# Fitting a minibinder to the sheet edge of a putative Shiga-like toxin A subunit

The starting design is a 63-residue minibinder that lays its second strand along a target strand and rests its first helix on the neighboring sheet face. The target is a putative Shiga-like toxin A subunit from Erwiniaceae, possibly just one domain of it.

Target sequence: MKRLLLASIIFSCPAWADTPEDNNCKAPQSGTASIMMDEMSRSMRIDTDSIVKEKTTTELIYNNPITNRLASQYALQSYNEAPNNWTSLKSYKEIFSEHNVRNLIIKFTFENKEKKQNVFLVSTLASDDECSVRFNGYIIVKREF

Starting binder: SNEEVLEVIDLPDGNEMIILKARSPEAKRALIRVAIKYVKENYSGEEAERAVRKLEEALAKVQ

Modelled complex:
């Protein structure tokens, strides 16, 4: 009798993956994705109504903790940009220094009803507590619509 | 707010890579480094090498 025994249970050890908070921050429904949709509509005058949201894909490309020096620089910038002085510089330093703040760069691919794609590389600061501590900017890589 | 410096780099597939809305020099450097990696991973040939050189020049100009 012939027996085909594939006895190898390949345990894929979890890859050294990003934290659960980082994975949430790349979600197509994330605050960062919403900001990028707003940038397409307001700044680029792209027809975002034609985007098929279920086809939006994301990839986390870059994930590094920010340094204490960089956290202080972001804190000072936020303090100086604030419309009032209610939040202290110390409080801004805490925002950028606590809860594992990191710079994420996420590739977003948006597809419209005509199967045209726009691709962006988006930089955002995220912490364990929230995905949109600060939107840092983006690069347009492909713009078909 | 500060004006965004627009860097335009031609890609081998006829698209343009455009750097927009980098809110700090550190964010711009991180975005450009990731863009260099992106071009190297997705494109090859002389036009890809030119795109990387232009991105490296842009990176060197970031204050």
């Amino acid at each position: 009798m012939k027996r085909l025994l594939l006895a190898s249970i390949i345990f894929s050890c979890p890859a050294w993956a990003d934290t659960p908070e980082d994975n949430n921050c790349k979600a197509p429904q994330s605050g960062t994705a919403s900001i990028m949709m707003d940038e397409m509509s307001r700044s680029m005058r792209i027809d975002t109504d034609s985007i098929v949201k279920e086809k939006t894909t994301t990839e986390l490309i870059y994930n590094n903790p920010i340094t204490n020096r960089l956290a202080s620089q972001y804190a000072l910038q936020s303090y100086n940009e604030a419309p009032n002085n209610w939040t202290s510089l110390k409080s801004y330093k805490e925002i950028f220094s606590e809860h594992n703040v990191r710079n994420l760069i996420i590739k977003f691919t948006f597809e419209n009803k005509e199967k045209k794609q726009n691709v962006f590389l988006v930089s955002t600061l995220a912490s364990d507590d929230e995905c949109s501590v600060r939107f840092n900017g983006y690069i347009i890589v492909k713009r078909e619509f | 707010s500060n004006e965004e410096v627009l860097e335009v780099i031609d890609l081998p597939d006829g698209n343009e890579m455009i750097i927009l809305k980098a809110r700090s020099p550190e964010a711009k450097r991180a975005l450009i480094r990731v863009a260099i990696k992106y071009v190297k991973e997705n494109y090859s040939g002389e036009e890809a090498e030119r795109a990387v050189r232009k991105l490296e020049e842009a990176l060197a100009k970031v204050q």

Binder Ile18 and Leu20 make backbone hydrogen bonds with target Ile140 and Tyr138. From the helix, binder Leu31, Val34 and Tyr38 cover a hydrophobic patch that includes target Ile61, Ile105, Leu121 and Ile139. Every structure here is modeled, so read every binding outcome as a prediction.

## The pairing strand and its neighbors

Round 1 is Met17Leu/Arg23Ala. Met17 rests on target Ile139 and Val141, while Arg23 forms a salt bridge with target Glu81 and hydrogen bonds around target Arg134 and Asn136. Here's what the pair does to this binder: it lowers predicted affinity. No reliable bound structure emerges, so neither mutation can be singled out.

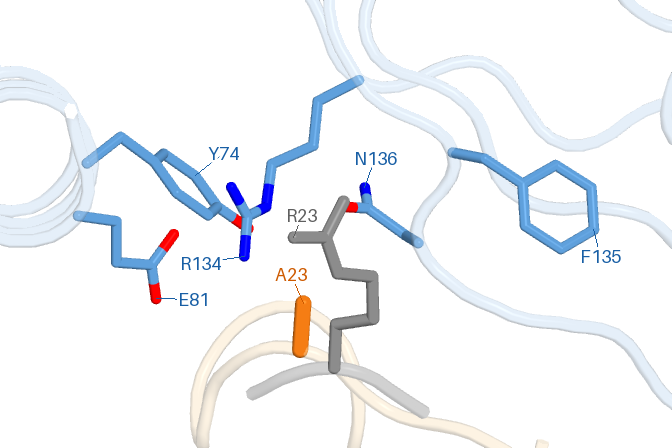
Arg23Ala, with the old side chain in gray, the new in orange, and target residues including Glu81, Arg134 and Asn136 in blue. In every panel, a dashed line is a polar contact in that particular model; the text counts only contacts that most of the models share.

Round 2, Met17Phe/Ala30Trp, changes the same methionine plus an alanine that grazes target Tyr62, Asn103 and Ile105. Once assessed, the binder is predicted to underperform the current lead, still the starting design. Trp30 reaches target Leu70, Tyr74 and their neighbors, but Phe17 makes only glancing contact, binder Leu20 loses its backbone bond, and binder Leu31 leaves target Ile105. The added bulk may buy new contacts at the expense of existing ones.

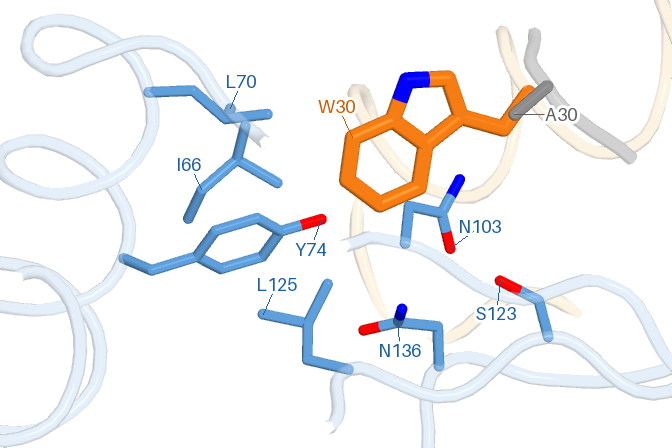
Ala30Trp with target Ile66, Leu70, Tyr74, Asn103 and Leu125.

Round 3 tries Leu20Val/Lys21Val. Leu20 lies against target Tyr138 and Ile140, and Lys21 touches target Tyr138 and pairs with the charge of target Glu39. Honestly, the mutant looks like a wash in the prediction, and it isn't kept. Val20 holds the backbone bond, while the salt bridge and some packing disappear. Perhaps that bridge is worth little, or valine's preference for strands offsets the loss.

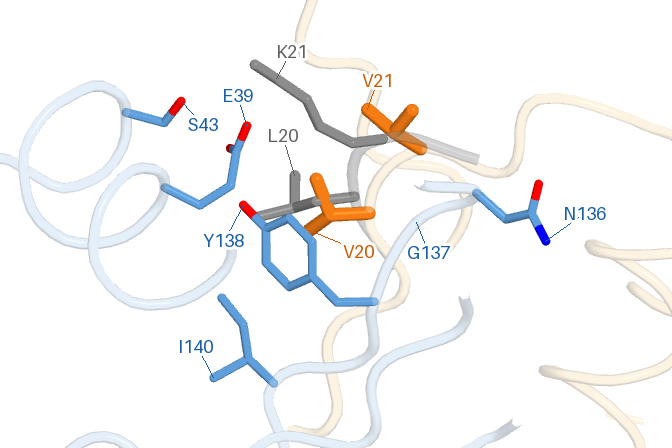
Leu20Val/Lys21Val with target Glu39, Tyr138 and Ile140.

Round 4 is Met17Leu/Ile18Val, where Met17 covers target Ile139 and Val141 and Ile18 both pairs with and leans on target Ile140. Here's what that does: expected affinity drops. The model cannot place this variant with confidence. Both mutations shorten a side chain, so the strand may need that reach.

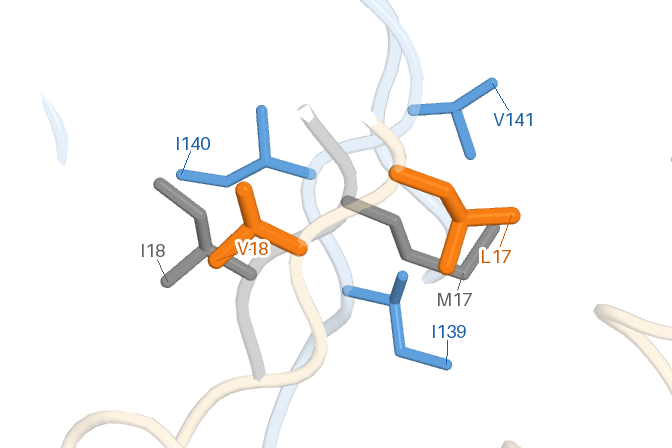
Met17Leu/Ile18Val with target Ile139, Ile140 and Val141.

## The helix face and the N-terminal loop

Round 5 brings Leu31Phe/Ile32Val. Leu31 nestles among target Ile105, Ser123 and Gly137 through Ile139, while Ile32 only skims target Ile139. On assessment, the modeled binder trails the current lead and has no dependable docking position. A rigid ring may fit poorly where leucine sits, though the valine could also contribute.

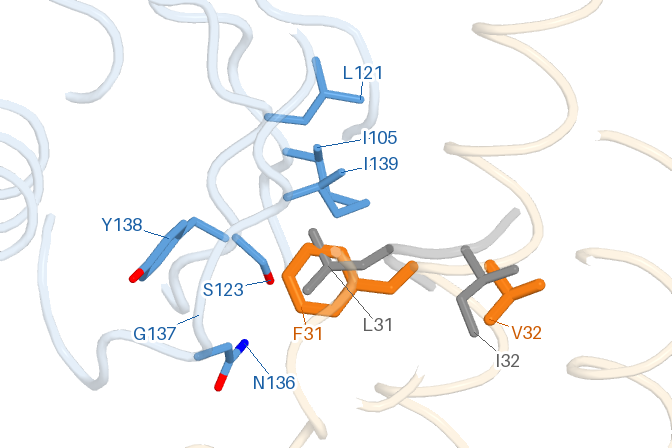
Leu31Phe/Ile32Val with target Ile105, Leu121, Ser123 and Ile139.

Round 6, Glu3Phe/Tyr43Phe, alters two loop residues that have no lasting contact with the target. Honestly, this one looks like an improvement in predicted binding, and it becomes the current lead. Phe3 now lies against target Tyr138 and Phe43 stays off the interface, while binder Leu20 loses its backbone bond. Aromatic packing is a plausible source of the gain, but the mutations aren't tested separately.

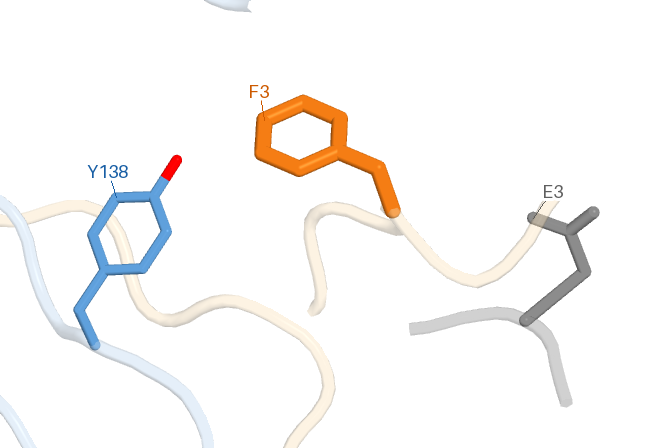
Glu3Phe beside target Tyr138, with the old binder overlaid on the new pose.

Round 7 is Phe3Tyr/Ala35Val. Phe3 sits on target Tyr138, and Ala35 brushes target Leu121 and Ile139. Here's what these mutations do: they sharply lower predicted affinity. There is no trustworthy complex to inspect. Valine is bulkier than alanine and less suited to a helix, and the added hydroxyl may be costly to bury, so either could matter.

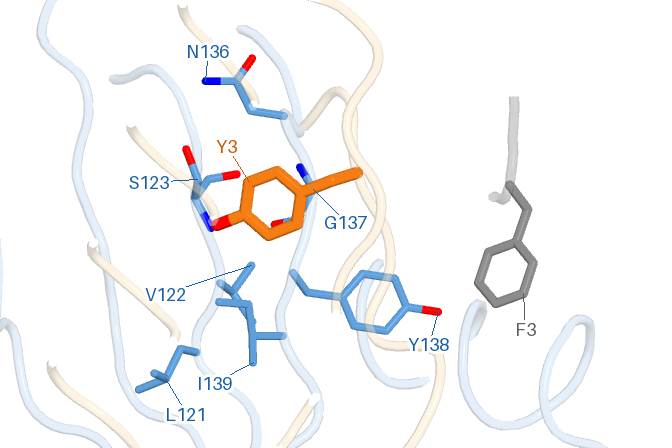
Phe3Tyr overlaid on the earlier design's pose, with target Leu121, Tyr138 and Ile139.

Round 8 combines Ala27Leu/Leu31Trp/Val34Phe. Ala27 touches target Asn136, Leu31 covers the patch around target Ile105 and Ile139, and Val34 extends that cover to target Ile61 and Tyr62. Assessed against the current lead, the binder is predicted to do far worse, and no convincing pose is found. Enlarging all three probably holds the helix off the sheet.

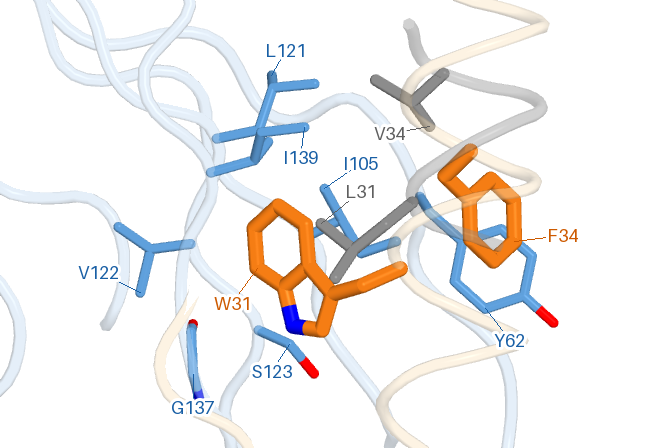
Leu31Trp/Val34Phe with target Tyr62, Ile105, Leu121 and Ile139.

Round 9, Phe3Val/Glu26Ser/Ala27Glu, replaces residues that touch target Tyr138, Leu70 and Asn136, respectively. Honestly, the modeled mutant looks like a big step backward. Its placement is uncertain, but putting a charge into the close fit at binder position 27 may hurt, as may trimming the other two side chains.

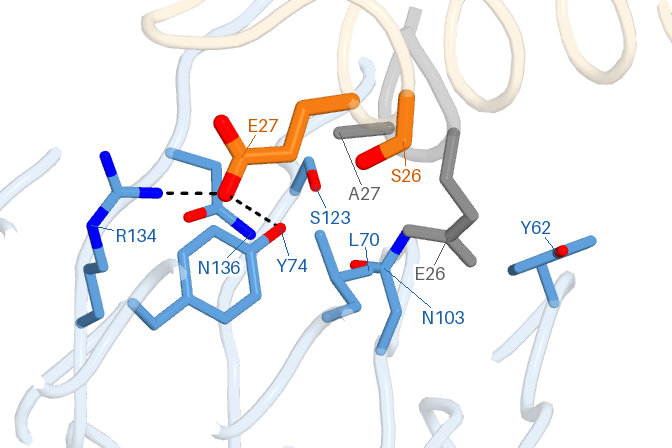
Glu26Ser/Ala27Glu with target Leu70, Tyr74 and Asn136.

## Along the strand and into the helix

Round 10 is Asn15Gln/Arg23Lys. Asn15 lies against target Lys142, and Arg23 bridges to target Glu81 while sitting near the like-charged target Arg134. Here's what the swaps do: computed affinity falls steeply. Gln15 makes only light contact, and Lys23 keeps the backbone bond to target Asn136 but lacks the salt bridge. Those differences don't clearly explain so large a drop.

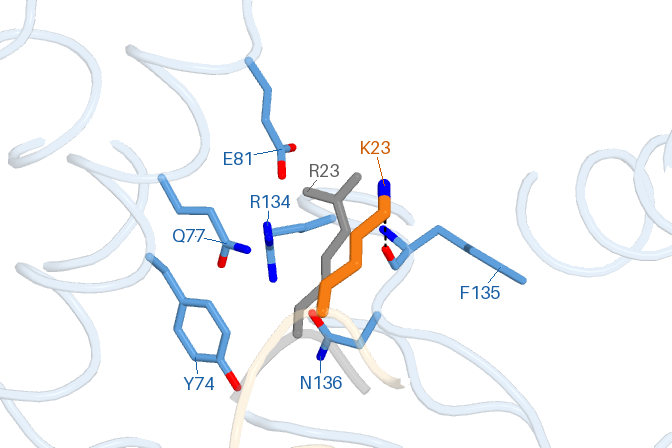
Arg23Lys with target Gln77, Glu81, Arg134 and Asn136.

Round 11 tries Leu11Ile/Glu26Asn. Leu11 just reaches target Val141, and Glu26 rests on target Leu70. When assessed, the binder falls far short of the current lead in predicted binding, with no well-defined pose. Asparagine is shorter than glutamate and a poorer helix former, while isoleucine could disturb the binder's own packing.

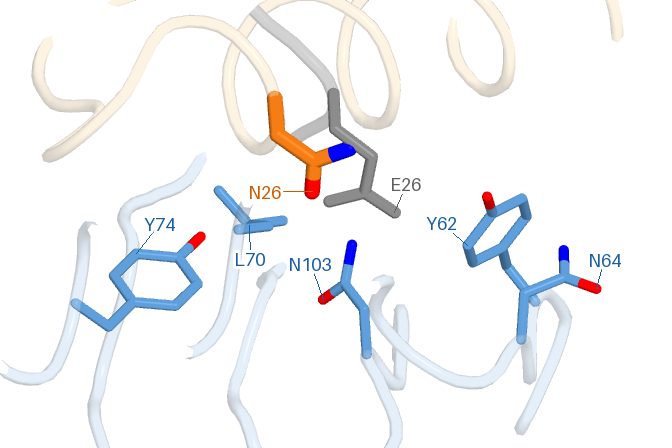
Glu26Asn with target Tyr62, Leu70 and Tyr74.

Round 12, Ile19Thr/Lys37Ser, changes residues in faint contact with target Ile139 and Ile61, respectively. Honestly, the prediction makes this look like a step backward. Thr19 still grazes the target strand, and Ser37 has no persistent contact. So little changes at the interface that the cost may lie within the binder's fold.

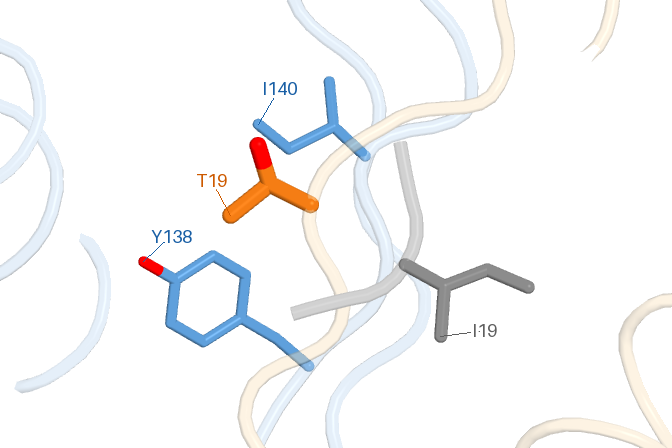
Ile19Thr with target Tyr138 and Ile140, the old binder overlaid on the new pose.

Round 13 is Glu16Val/Ala22Ile/Leu31Tyr. Glu16 skims target Ile140 and Val141, Ala22 brushes target Asn136, and Leu31 sits in the hydrophobic patch. Here's what the trio does: it greatly reduces expected affinity. The bound arrangement is unresolved, but this is another loss involving an aromatic at binder position 31, which suggests limited room there.

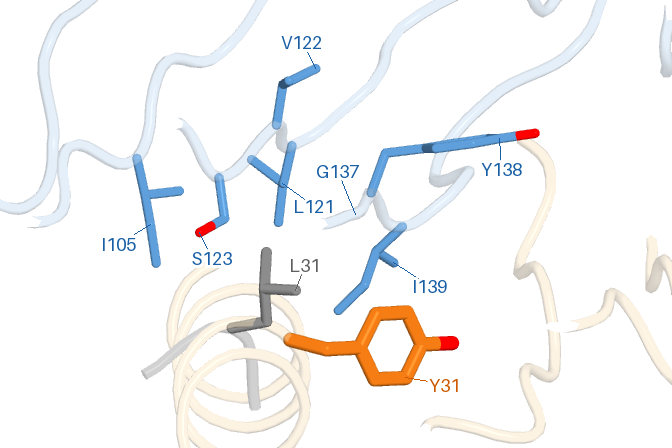
Leu31Tyr overlaid on the earlier design's pose, with target Ile105, Leu121, Ser123 and Ile139.

## The rim of the interface

Round 14 makes Phe3Glu/Leu6Tyr/Arg23Ala. Phe3 touches target Tyr138, Leu6 has no regular target partner, and Arg23 sits by target Glu81 and Arg134. Assessed as a set, these mutations are predicted to far outperform the current lead, and all three carry forward.

Glu3 merely grazes target Ser43, and Tyr6 stays off the interface. Ala23 gives up the salt bridge but bonds through its backbone to target Gln77 and Asn136. Relief of repulsion from target Arg134 may help, as might an effect of Tyr6 on the fold. Arg23Ala is also part of the loss in round 1, so it can't simply take the credit.

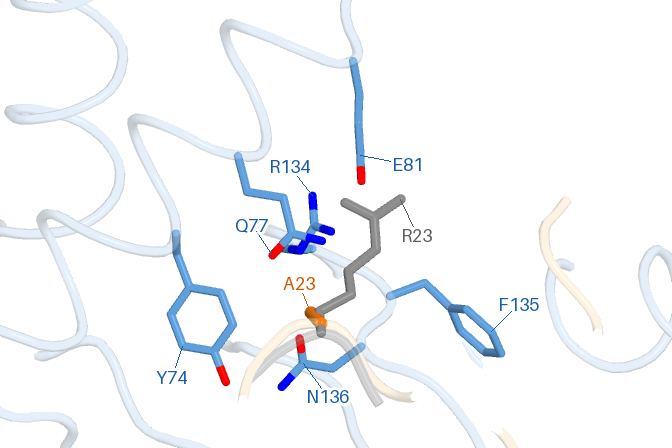
Arg23Ala with target Gln77, Glu81, Arg134 and Asn136.

Round 15 is Glu3Gln/Ala27Tyr, with Glu3 lightly touching target Ser43 and Ala27 against target Asn136. Honestly, this looks like a major setback for predicted binding. Gln3 reaches target Tyr138 and Tyr27 spreads across target Leu70, Tyr74, Asn103, Leu125 and Asn136, but binder Val34 loses target Leu121. As in round 2, a large ring may be unseating the helix even as it adds contacts.

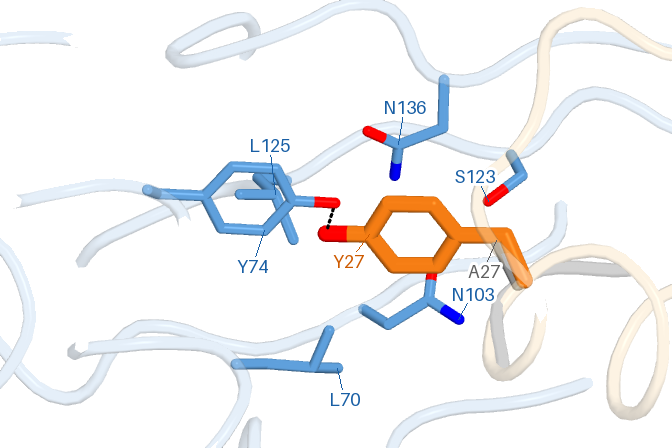
Ala27Tyr with target Leu70, Tyr74, Asn103, Leu125 and Asn136.

Round 16 tries Asn15Tyr/Tyr38Met. Asn15 meets target Lys142, and Tyr38 spans target Lys107 and Val141. Here's what that does to the binder: modeled affinity drops a long way. Tyr15 still meets target Lys142 and binder Leu20 picks up target Ile140, but Met38 retains only target Val141. Losing the ring against target Lys107 is one possible cause.

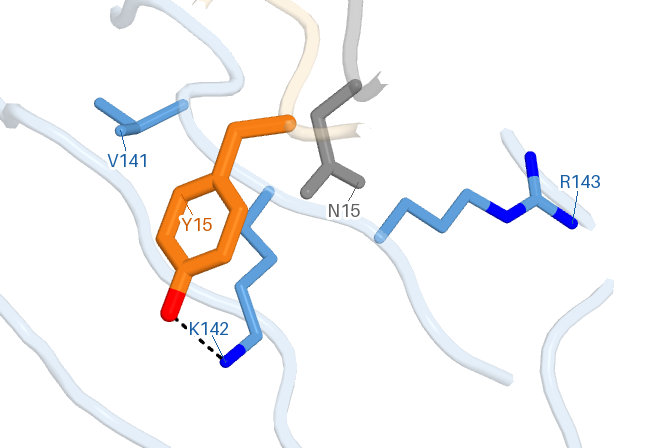
Asn15Tyr with target Val141, Lys142 and Arg143.

Round 17 is Glu3Phe/Asn15Met, again changing the residues beside target Ser43 and Lys142. After assessment, the binder is expected to outperform the current lead, and it takes over. Phe3 settles on target Ile35 and Phe135, and Met15 on target Val141.

The pose also shifts, moving the strand pairing along by two residues. Binder Glu16 now bonds to the backbone of target Ile140, and binder Ile18 to that of target Tyr138. Binder Ile19 and Leu20 let go of target Ile139 and Tyr138, respectively. The new hydrophobic contacts may together favor this register.

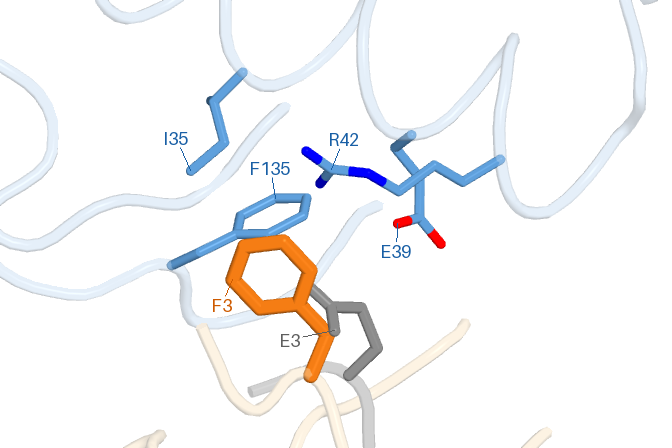
Glu3Phe with target Ile35, Glu39, Arg42 and Phe135, the old binder overlaid on the new pose.

## The whole interface

The best design overall comes from round 17 and is predicted to bind far better than the start, from which it differs by Glu3Phe/Leu6Tyr/Asn15Met/Arg23Ala/Tyr43Phe.

Final binder: SNFEVYEVIDLPDGMEMIILKAASPEAKRALIRVAIKYVKENFSGEEAERAVRKLEEALAKVQ

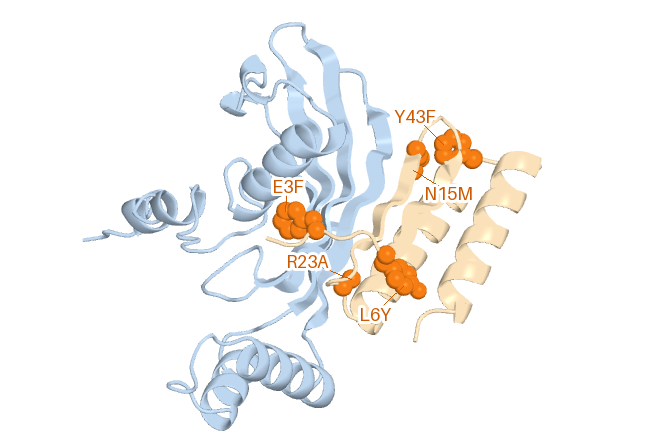
The final complex, with the target in pale blue, the binder in pale orange, and side chains that differ from the start as orange spheres.

The predictions favor a binder strand paired with the backbone of target Asn136, Tyr138 and Ile140, here through binder Leu20, Ile18 and Glu16. Hydrophobic side chains back up that pairing, with binder Met15 on target Val141, Met17 on target Ile139, and Phe3 on target Ile35 and Phe135. Every variant that replaces Met17 ranks lower, although each carries a second mutation.

On the binder's helix, the favored pattern is alanine at 27 and 30, medium aliphatic side chains at 31 and 34 for the target's hydrophobic sheet face, and tyrosine at 38. The starting salt bridges appear dispensable, and alanine can serve at binder position 23. Since mutations always come in groups, these preferences are inferences. The most consistent thing to avoid is extra bulk on the helix face, especially aromatics at binder positions 27, 30, 31 and 34, which accompany weaker predicted binding even when they touch more of the target.